The most distinctive residue at this site is an arginine on a strand of the target, next to a loop that carries two lysines. Beside this positive patch lies a helix offering a serine, a cysteine, two isoleucines, a leucine and a methionine, with an aspartate near its end. A binder therefore has to satisfy positive charge on one side and grease on the other.

The target is the sigma subunit of an adaptor protein (AP) complex from the mussel Mytilus, the small subunit of an assembly that helps sort cargo into vesicles. The binder is a 64-residue minibinder. Every structure and every outcome below is computed, not measured, so experiments could tell a different story.

Target sequence: MIKFIFLFNKIGKPRIVRFYDNPLESQRITVQKEVSNFCLAHSKQEGILDYKDYTLVYRHYGNLVFAAGITEDENELAVLELLHNLVETLMKYLNKVVSCIIILNMDKVHMILDEMIIEGYISETNQSRILAPLQLLDTVRK

Starting binder sequence: GRAELERRIQAQEDRMYRADDRMWVKVLAMRHQGASQAALEAEVNKFLVLYAGMQATLEAIRRQ

A model of the two together, with the target as the first chain:
């Protein structure tokens, strides 16, 4: 199971926060800070790290870090590929993946994640299918 | 040398990263103040022109 997906910058400021394991509200900020601090302590462009009772999978893209926390029974390489696919999908839709573009399109970034992941499990990996609802929405909103 | 080139690359990357973070903060502040989506997009689009220039500078440094 994917417990969460976070996107943060190179100094740990959150950009996107998605939880799938429904932690207590008091724990949400603590988890975000712990994950960003731990991922940023590593210089590799991508990695798989054991952390407490779960595994962290992360990827750097420009000045942003994409991180997922997963349970032990989840496929680490599949989640690493999911992060690659998320980056590619965002690039296709937004043309540029930087913080200021993400904040302008926060609702659409969440819609992309909702197509890709359902209840903490990978649901869709085909980028055309992931983007189809947004492309339809954009056509109506002309 | 190589060490100086790497320092110039890192400095330009840091300038670009910090500019993007300032723009994130500005967009949040503008939203809090009630700015329309169109006004937010206009500000971000002006920033993206400047950011493209910073990217071109970075690429020029990398070619040295």
């Amino acid at each position: 199971m994917i417990k969460f997906i976070f996107l943060f910058n190179k100094i740990g400021k959150p950009r996107i926060v998605r939880f799938y394991d429904n932690p207590l509200e008091s724990q949400r900020i603590t988890v975000q800070k712990e994950v960003s601090n731990f991922c940023l302590a590593h210089s590799k462009q991508e990695g798989i790290l054991d952390y407490k009772d779960y595994t962290l999978v992360y990827r750097h893209y420009g000045n942003l870090v994409f991180a997922a926390g997963i349970t032990e029974d989840e496929n680490e390489l599949a989640v690493l590929e999911l992060l690659h696919n998320l980056v590619e999908t965002l690039m296709k839709y937004l043309n540029k993946v930087v913080s200021c573009i993400i904040i302008l399109n926060m609702d659409k970034v969440h819609m992309i994640l909702d197509e890709m992941i359902i209840e903490g499990y990978i649901s869709e990996t085909n980028q055309s299918r992931i983007l189809a609802p947004l492309q339809l929405l954009d056509t109506v909103r002309k | 040398g190589r060490a100086e080139l790497e320092r110039r690359i890192q400095a330009q990357e840091d300038r670009m990263y910090r500019a993007d973070d300032r723009m994130w903060v500005k967009v949040l502040a503008m939203r809090h103040q009630g700015a329309s989506q169109a006004a937010l997009e206009a500000e971000v689009n002006k920033f993206l022109v400047l950011y493209a220039g910073m990217q071109a500078t970075l690429e020029a440094i990398r070619r040295q």

In the target, the positive patch is K10, K13 and R15, and the helix runs through S99, C100, I103, L104, M106 and D107. The binder meets them with two helices. Helix 1 carries Y17, D20, D21, W24, V27 and R31; helix 2 carries Q37, L40, E41 and V44. Each mutant below is compared with the running best, which at first is the starting design.

## Trial 1: D21N

Mutant D21N -> predicted affinity loss, a plain one. Position 21 is on binder helix 1, facing the positive patch. D21 hydrogen-bonds to the target's N9 and forms salt bridges with K13 and R15. N21 keeps the N9 bond and hydrogen-bonds to R15, but no longer engages K13. The likely reason is charge: asparagine is nearly the same size as aspartate but neutral. The running best stays the starting design.

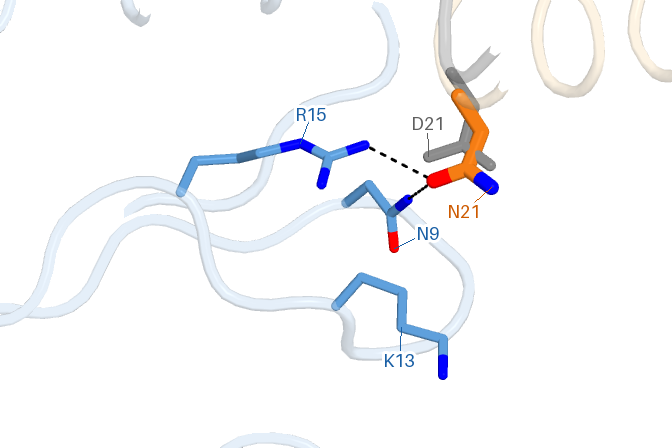
Close-up of D21N with the target's N9, K13 and R15; the old side chain is gray, the new one orange and the target's residues blue. Only one of the repeated predictions is pictured each time, with dashes for its possible hydrogen bonds; the description keeps to bonds found in a majority of the models.

## Trial 2: D20N and R31K

Relative to the running best, D20N with R31K seems to strongly disfavor complex formation with the target, according to the model. Both positions are on helix 1. The D20 side chain hydrogen-bonds to S99 and to the backbone of S99 and C100, while the R31 side chain hydrogen-bonds to the backbone of I103. The mutant yields no reliable modelled complex, so its new contacts can't be read. Losing the acid at 20 may matter, but the two replacements aren't separated. Neither is kept.

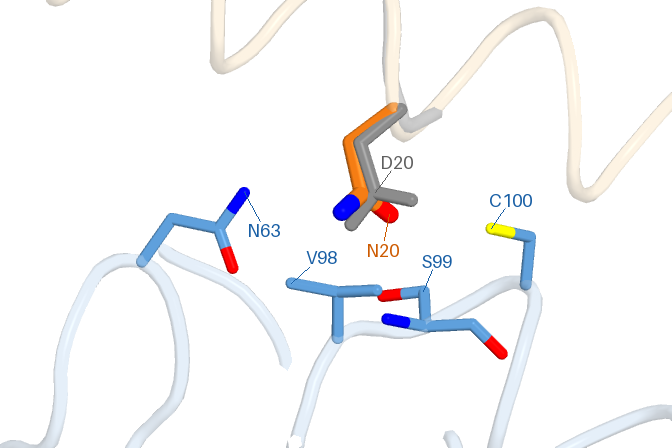
Close-up of D20N laid onto the earlier design's pose, with the target's N63, V98, S99 and C100.

## Trial 3: D21Q

What D21Q does to binding is weaken it, by prediction, and plainly. Q21 rests against the target's K13 and hydrogen-bonds to R15, but D21's bond to N9 and both its salt bridges are gone. Neighboring D20 picks up a salt bridge with R15 while losing its packing against S99. As with asparagine at this position, the probable cost is the missing negative charge; glutamine's extra length doesn't make up for it. The running best is unchanged.

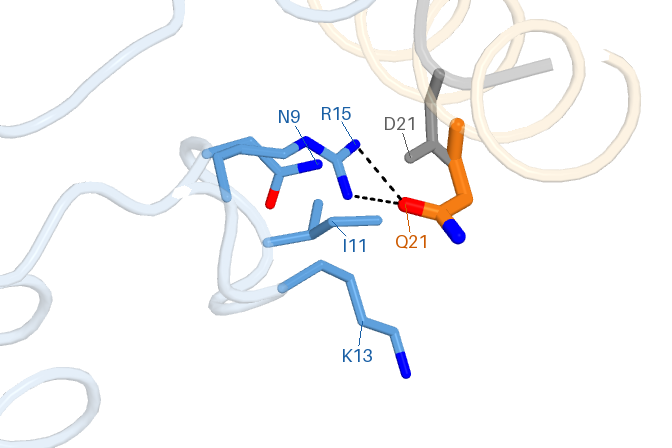
Close-up of D21Q with the target's N9, I11, K13 and R15.

## Trial 4: D20E and W24F

Once D20E and W24F are both in the sequence, affinity is expected to be plainly lower. E20 still hydrogen-bonds to S99 and its backbone and adds a bond to N63 and contact with V98, but drops the C100 backbone. W24, one turn further along helix 1, sits against the target's R15, S99, I103 and M106; F24 keeps all but M106. Phenylalanine is smaller than tryptophan, which may explain that lost contact. Which replacement carries the loss is open, and neither goes forward.

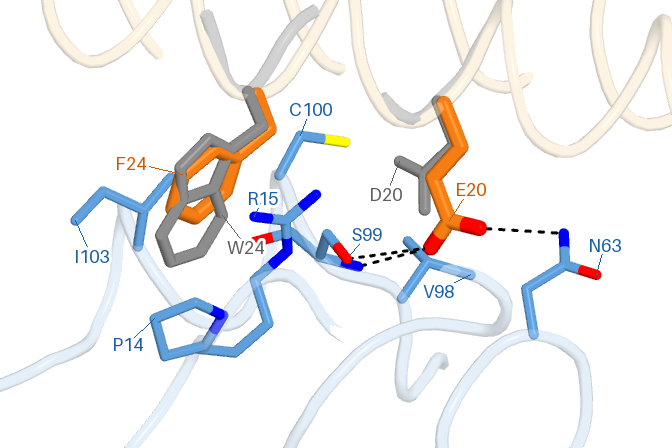
Close-up of D20E and W24F with the target's P14, R15, N63, V98, S99, C100 and I103.

## Trial 5: Y17N, W24Q and V44I

Mutant Y17N, W24Q, V44I -> predicted affinity loss, a large one. In the running best, Y17 lies against the target's K10, I11 and N63, W24 covers R15 through M106, and V44 on helix 2 touches C100 and L104. No trustworthy complex is modelled for the mutant. Glutamine lacks tryptophan's broad aromatic surface, a plausible contributor, though three changes at once leave the blame unassigned. The starting design remains the running best.

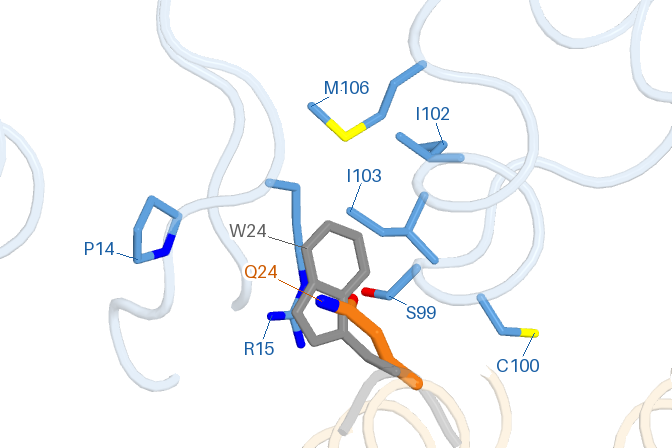
Close-up of W24Q with the target's P14, R15, S99, C100, I102, I103 and M106.

## Trial 6: G1S and L40K

Relative to the running best, G1S with L40K seems to favor complex formation with the target, a plain predicted improvement. Residue 1 is in a loop and has no steady contact with the target before or after. L40, on helix 2, packs against the target's L104, and K40 makes only marginal contact there. D20 gains contact with V98, while L28 and R31 lose their contacts with I103. These contacts don't explain the gain, and the two replacements aren't tested apart. Both are carried forward in the new running best.

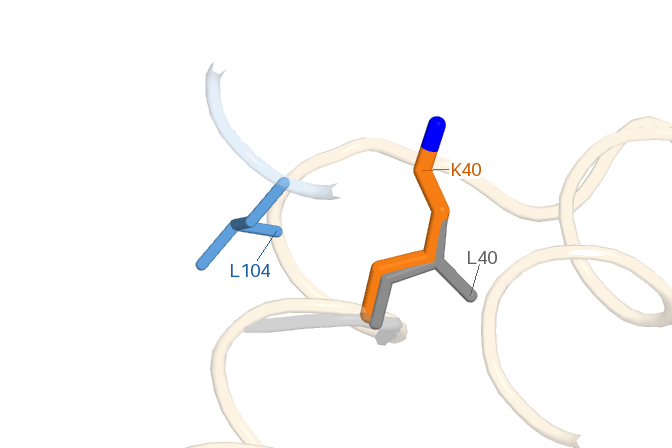
Close-up of L40K with the target's L104.

## Trial 7: D20S and D21Q

What D20S with D21Q does to binding is weaken it, and the predicted drop is large. D20 holds the target's S99 and the backbone of S99 and C100, and also touches V98; D21 has a salt bridge with R15. The mutant gives no dependable modelled complex. It removes two neighboring negative charges from a site rich in positive ones, which probably hurts, but the pair can't be split here. The running best keeps both aspartates.

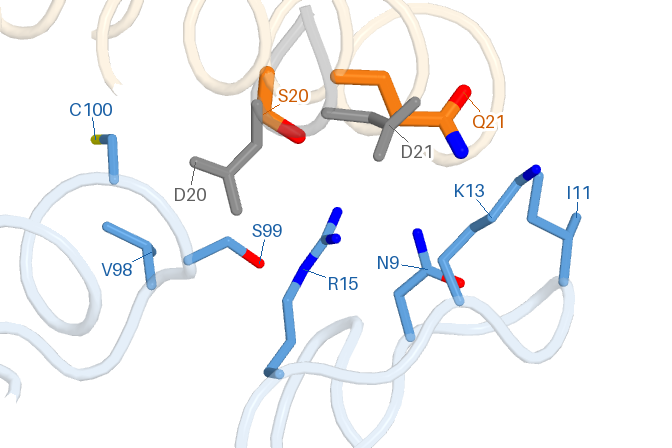
Close-up of D20S and D21Q laid onto the earlier design's pose, with the target's N9, I11, K13, R15, V98, S99 and C100.

## Trial 8: Y17D and W24F

Once Y17D and W24F are in the sequence, affinity is predicted to be about unchanged. Y17 rests on the target's K10, I11 and N63; D17 instead forms a salt bridge with K10 and hydrogen-bonds to N63. F24 again keeps R15, S99 and I103 but not M106. The swap at 17 trades packing for charge pairing, which may be roughly an even exchange. Whether one replacement offsets the other is unknown. Neither is adopted.

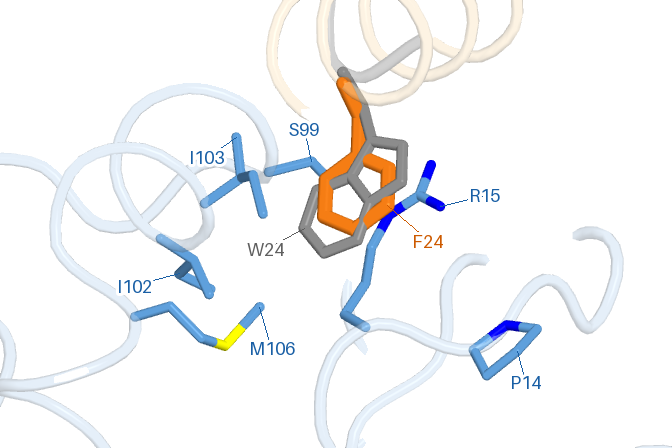
Close-up of W24F with the target's P14, R15, S99, I102, I103 and M106.

## Trial 9: W24R

Mutant W24R -> predicted affinity loss, a plain one. R24 still lies along the target's R15, S99 and I103 and adds C100, but gives up M106. It also brings a positive charge close to R15, which is positive too. That repulsion, together with the loss of the aromatic ring, is a reasonable explanation. W24 stays in the running best.

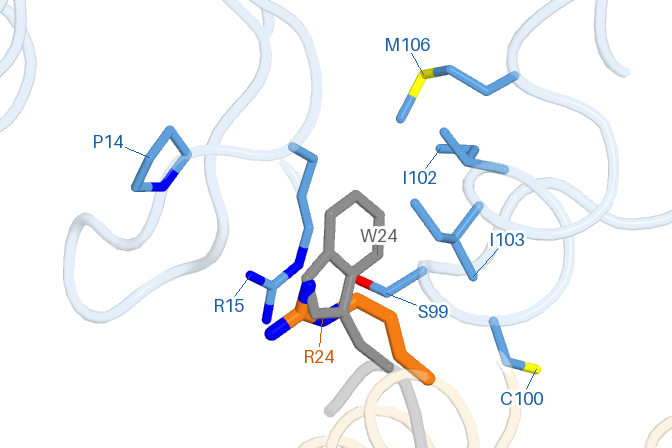
Close-up of W24R with the target's P14, R15, S99, C100, I102, I103 and M106.

## Trial 10: D20I

Relative to the running best, D20I seems to disfavor complex formation with the target, and the model expects a large effect. This replacement stands alone, so the loss belongs to position 20. Isoleucine can't supply the hydrogen bonds that D20's side chain makes to S99 and to the backbone of S99 and C100, nor any negative charge. No reliable complex is modelled, so that reading rests on what is removed. D20 stays.

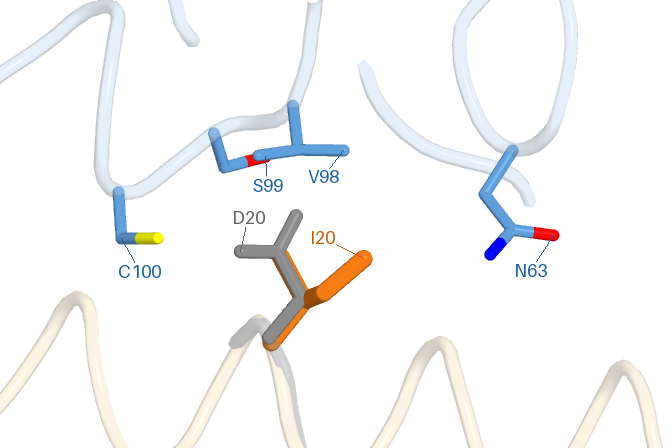
Close-up of D20I laid onto the earlier design's pose, with the target's N63, V98, S99 and C100.

## Trial 11: V27Y

What V27Y does to binding is weaken it, again by a large predicted margin. V27, in the middle of helix 1, packs against the target's I103. Y27 touches I103 and L104, yet D20 loses V98 and the C100 backbone, and W24 loses M106. The bulky ring probably crowds a tight spot and disturbs its neighbors. The running best keeps valine.

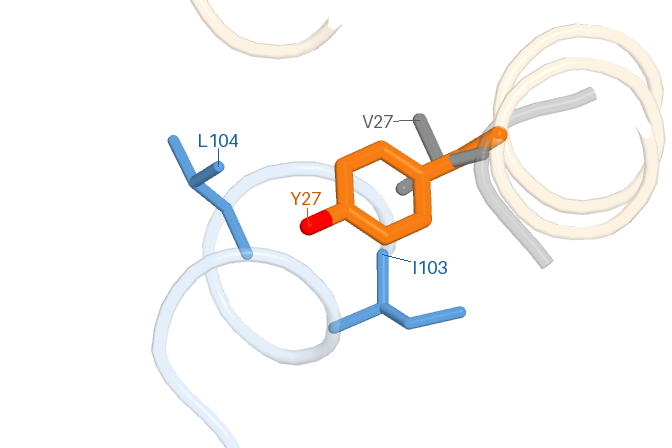
Close-up of V27Y with the target's I103 and L104.

## Trial 12: D20E

Once D20E is in the sequence, affinity is predicted to be plainly higher. E20 forms a salt bridge with the target's R15 and keeps its hydrogen bond to S99, at the price of the backbone bonds and the V98 contact. Glutamate is one carbon longer than aspartate with the same charge, which may help it engage R15. In trial 4, the same replacement came with W24F, before K40 was present, and showed no R15 contact. E20 joins the running best.

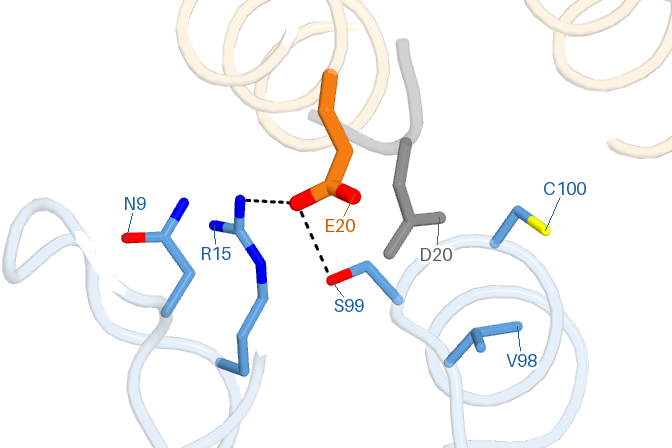
Close-up of D20E with the target's N9, R15, V98, S99 and C100.

## Trial 13: Y17D and Q37F

Mutant Y17D, Q37F -> predicted affinity parity. D17 retains only I11 of the contacts Y17 has with K10, I11 and N63. At the start of helix 2, the Q37 side chain hydrogen-bonds to the backbone of the target's L104, whereas F37 packs against L104 itself. Swapping a polar contact for a greasy one may balance out here. Neither replacement is carried forward.

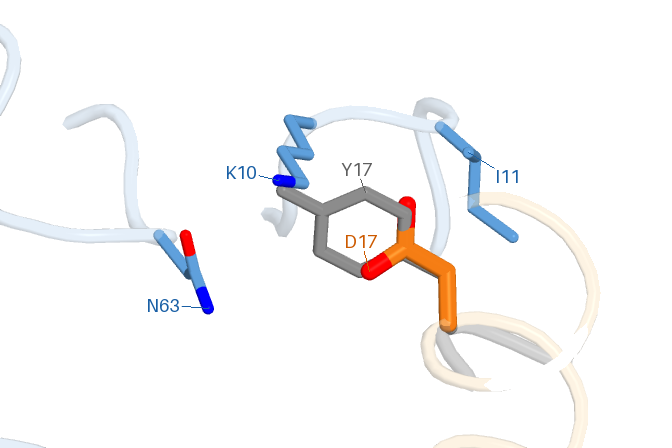
Close-up of Y17D with the target's K10, I11 and N63.

## Trial 14: Y17D

Relative to the running best, Y17D seems to leave complex formation with the target unaffected, as far as the model can tell. D17 again contacts only I11, so the losses at K10 and N63 appear to cost little. An acid near a lysine is at least compatible with its charge, which may compensate. The running best still has Y17.

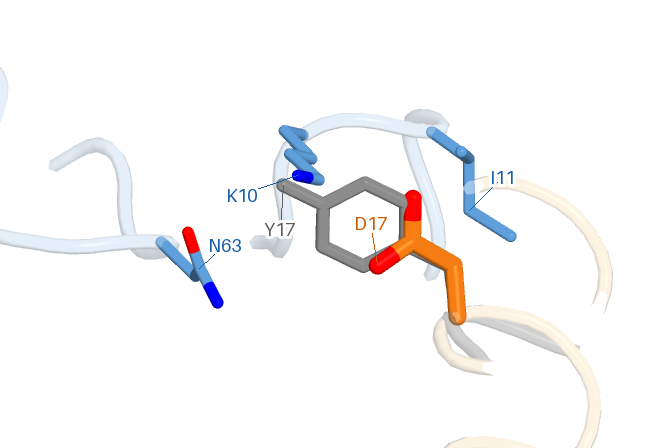
Close-up of Y17D with the target's K10, I11 and N63.

## Trial 15: Y17D, R22D and R31Y

What Y17D, R22D and R31Y together do to binding is strengthen it, by a plain predicted step. D17 now forms a salt bridge with the target's K10 and touches I11. Residue 22 has no steady target contact either way. R31 packs on M106 and has a salt bridge with D107; Y31 packs on both and hydrogen-bonds to D107. Tyrosine's mix of ring and hydroxyl suits that pair, a possible reason for the gain. Y17D alone was neutral, so the benefit lies with R22D, R31Y or the combination. All three are carried forward.

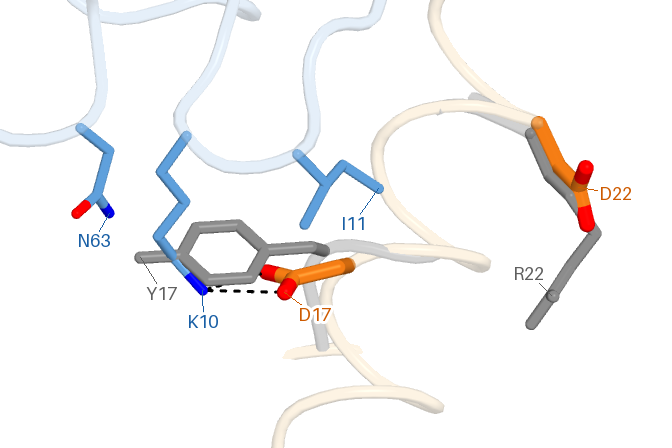
Close-up of Y17D and R22D with the target's K10, I11 and N63.

## Trial 16: Q37F and K40N

Once Q37F and K40N are in the sequence, affinity is predicted to be far lower. F37 packs against the target's L104 in place of Q37's backbone hydrogen bond, and N40 loses even K40's marginal contact. The whole binder shifts: D17 loses K10, M23 moves from C100 to L104, and W24 leaves S99. Q37F was harmless alongside Y17D in trial 13, so the contacts don't settle which replacement is responsible. The running best keeps Q37 and K40.

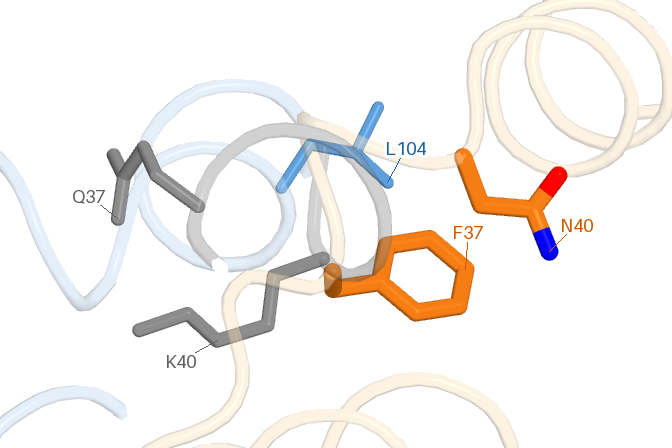
Close-up of Q37F and K40N with the target's L104, the old binder laid onto the new pose.

## Trial 17: W24H and V44T

Mutant W24H, V44T -> predicted affinity loss, a large one. W24 covers the target's R15, S99, I102, I103 and M106, and V44 packs on L104. No confident complex is modelled for the mutant. Histidine is a smaller, more polar ring than tryptophan, and threonine is more polar than valine, so both probably suit this greasy surface less. Their shares can't be separated, and neither is kept.

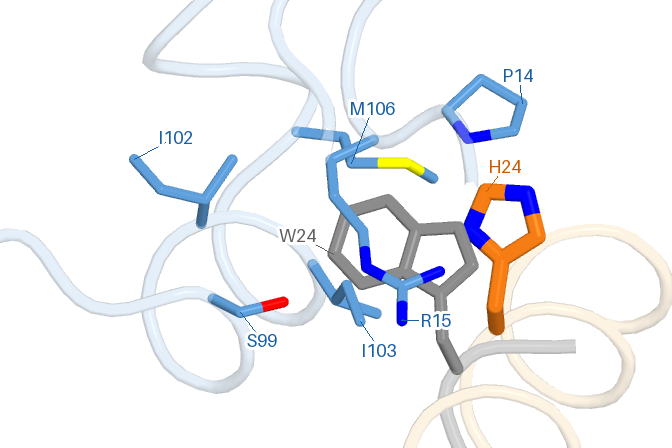
Close-up of W24H with the target's P14, R15, S99, I102, I103 and M106.

## Trial 18: V27I

Relative to the running best, V27I seems to disfavor complex formation with the target, a plain predicted loss. I27 still packs on I103, but D17 loses its salt bridge with K10, and Y31 trades M106 and its D107 hydrogen bond for I103. Even one extra carbon may be too much at this position, in line with the tyrosine result. Valine stays in the running best.

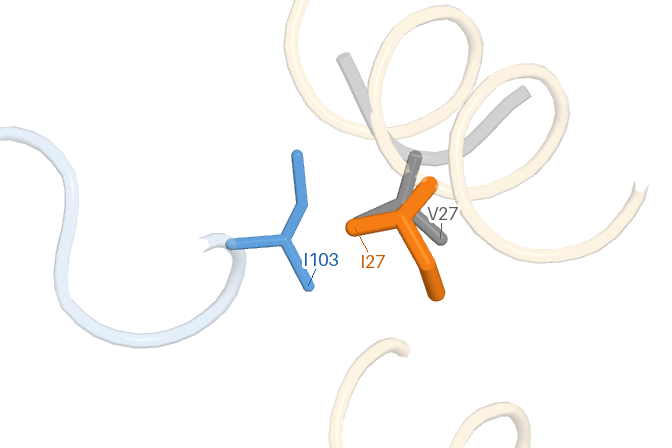
Close-up of V27I with the target's I103.

## Trial 19: E20K and V44Y

What E20K with V44Y does to binding is weaken it, by a large predicted margin. E20 has its salt bridge with the target's R15 and its hydrogen bond to S99; V44 packs on L104. The mutant has no dependable modelled complex. Lysine would place positive charge where R15 already supplies it, a likely problem, though V44Y may contribute. Neither replacement is adopted.

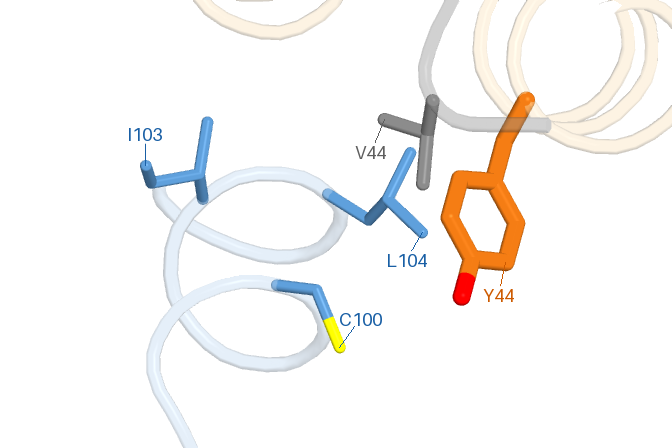
Close-up of V44Y with the target's C100, I103 and L104.

## The final design

The overall best is the mutant from trial 15. It carries G1S, Y17D, D20E, R22D, R31Y and L40K, and is predicted to bind far better than the starting design.

Final binder sequence: SRAELERRIQAQEDRMDRAEDDMWVKVLAMYHQGASQAAKEAEVNKFLVLYAGMQATLEAIRRQ

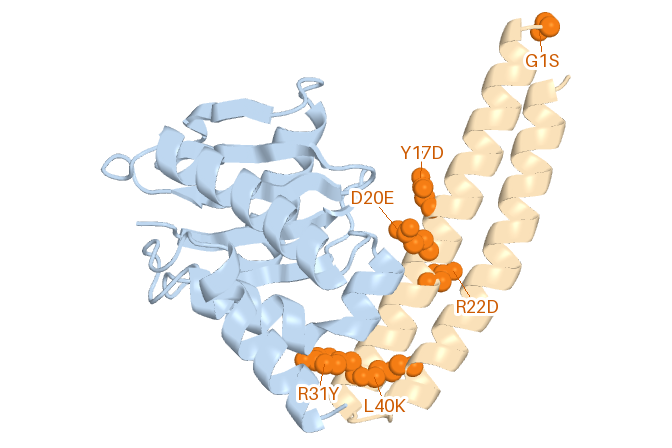
The whole final complex, with the target pale blue, the binder pale orange and the side chains that differ from the start as orange spheres.

## What this target wants from a binder

The predictions favor negative charge facing the target's K10, K13 and R15. Position 21 needs aspartate: neutral asparagine and glutamine each lose on their own. Position 20 needs an acid, with glutamate ahead of aspartate in the later background. Isoleucine fails there alone, and asparagine, serine and lysine fail in company. Position 17 is more forgiving, since tyrosine and aspartate come out about equal.

Over the target's helix, position 24 favors a large aromatic. Arginine loses alone, glutamine and histidine lose alongside other changes, and phenylalanine gives mixed results in combinations. Position 27 wants valine, as both larger side chains lose. Tyrosine at 31 suits M106 and D107, though its share of the gain isn't isolated.

On helix 2, V44 packs on L104, but its replacements were only tried with others, so its own weight is uncertain. Q37 tolerates phenylalanine in one pairing and not in another. Lysine at 40 arrived with an improvement that its contacts don't explain. The things to avoid are neutral or positive side chains facing R15, extra bulk at 27, and giving up the broad ring at 24.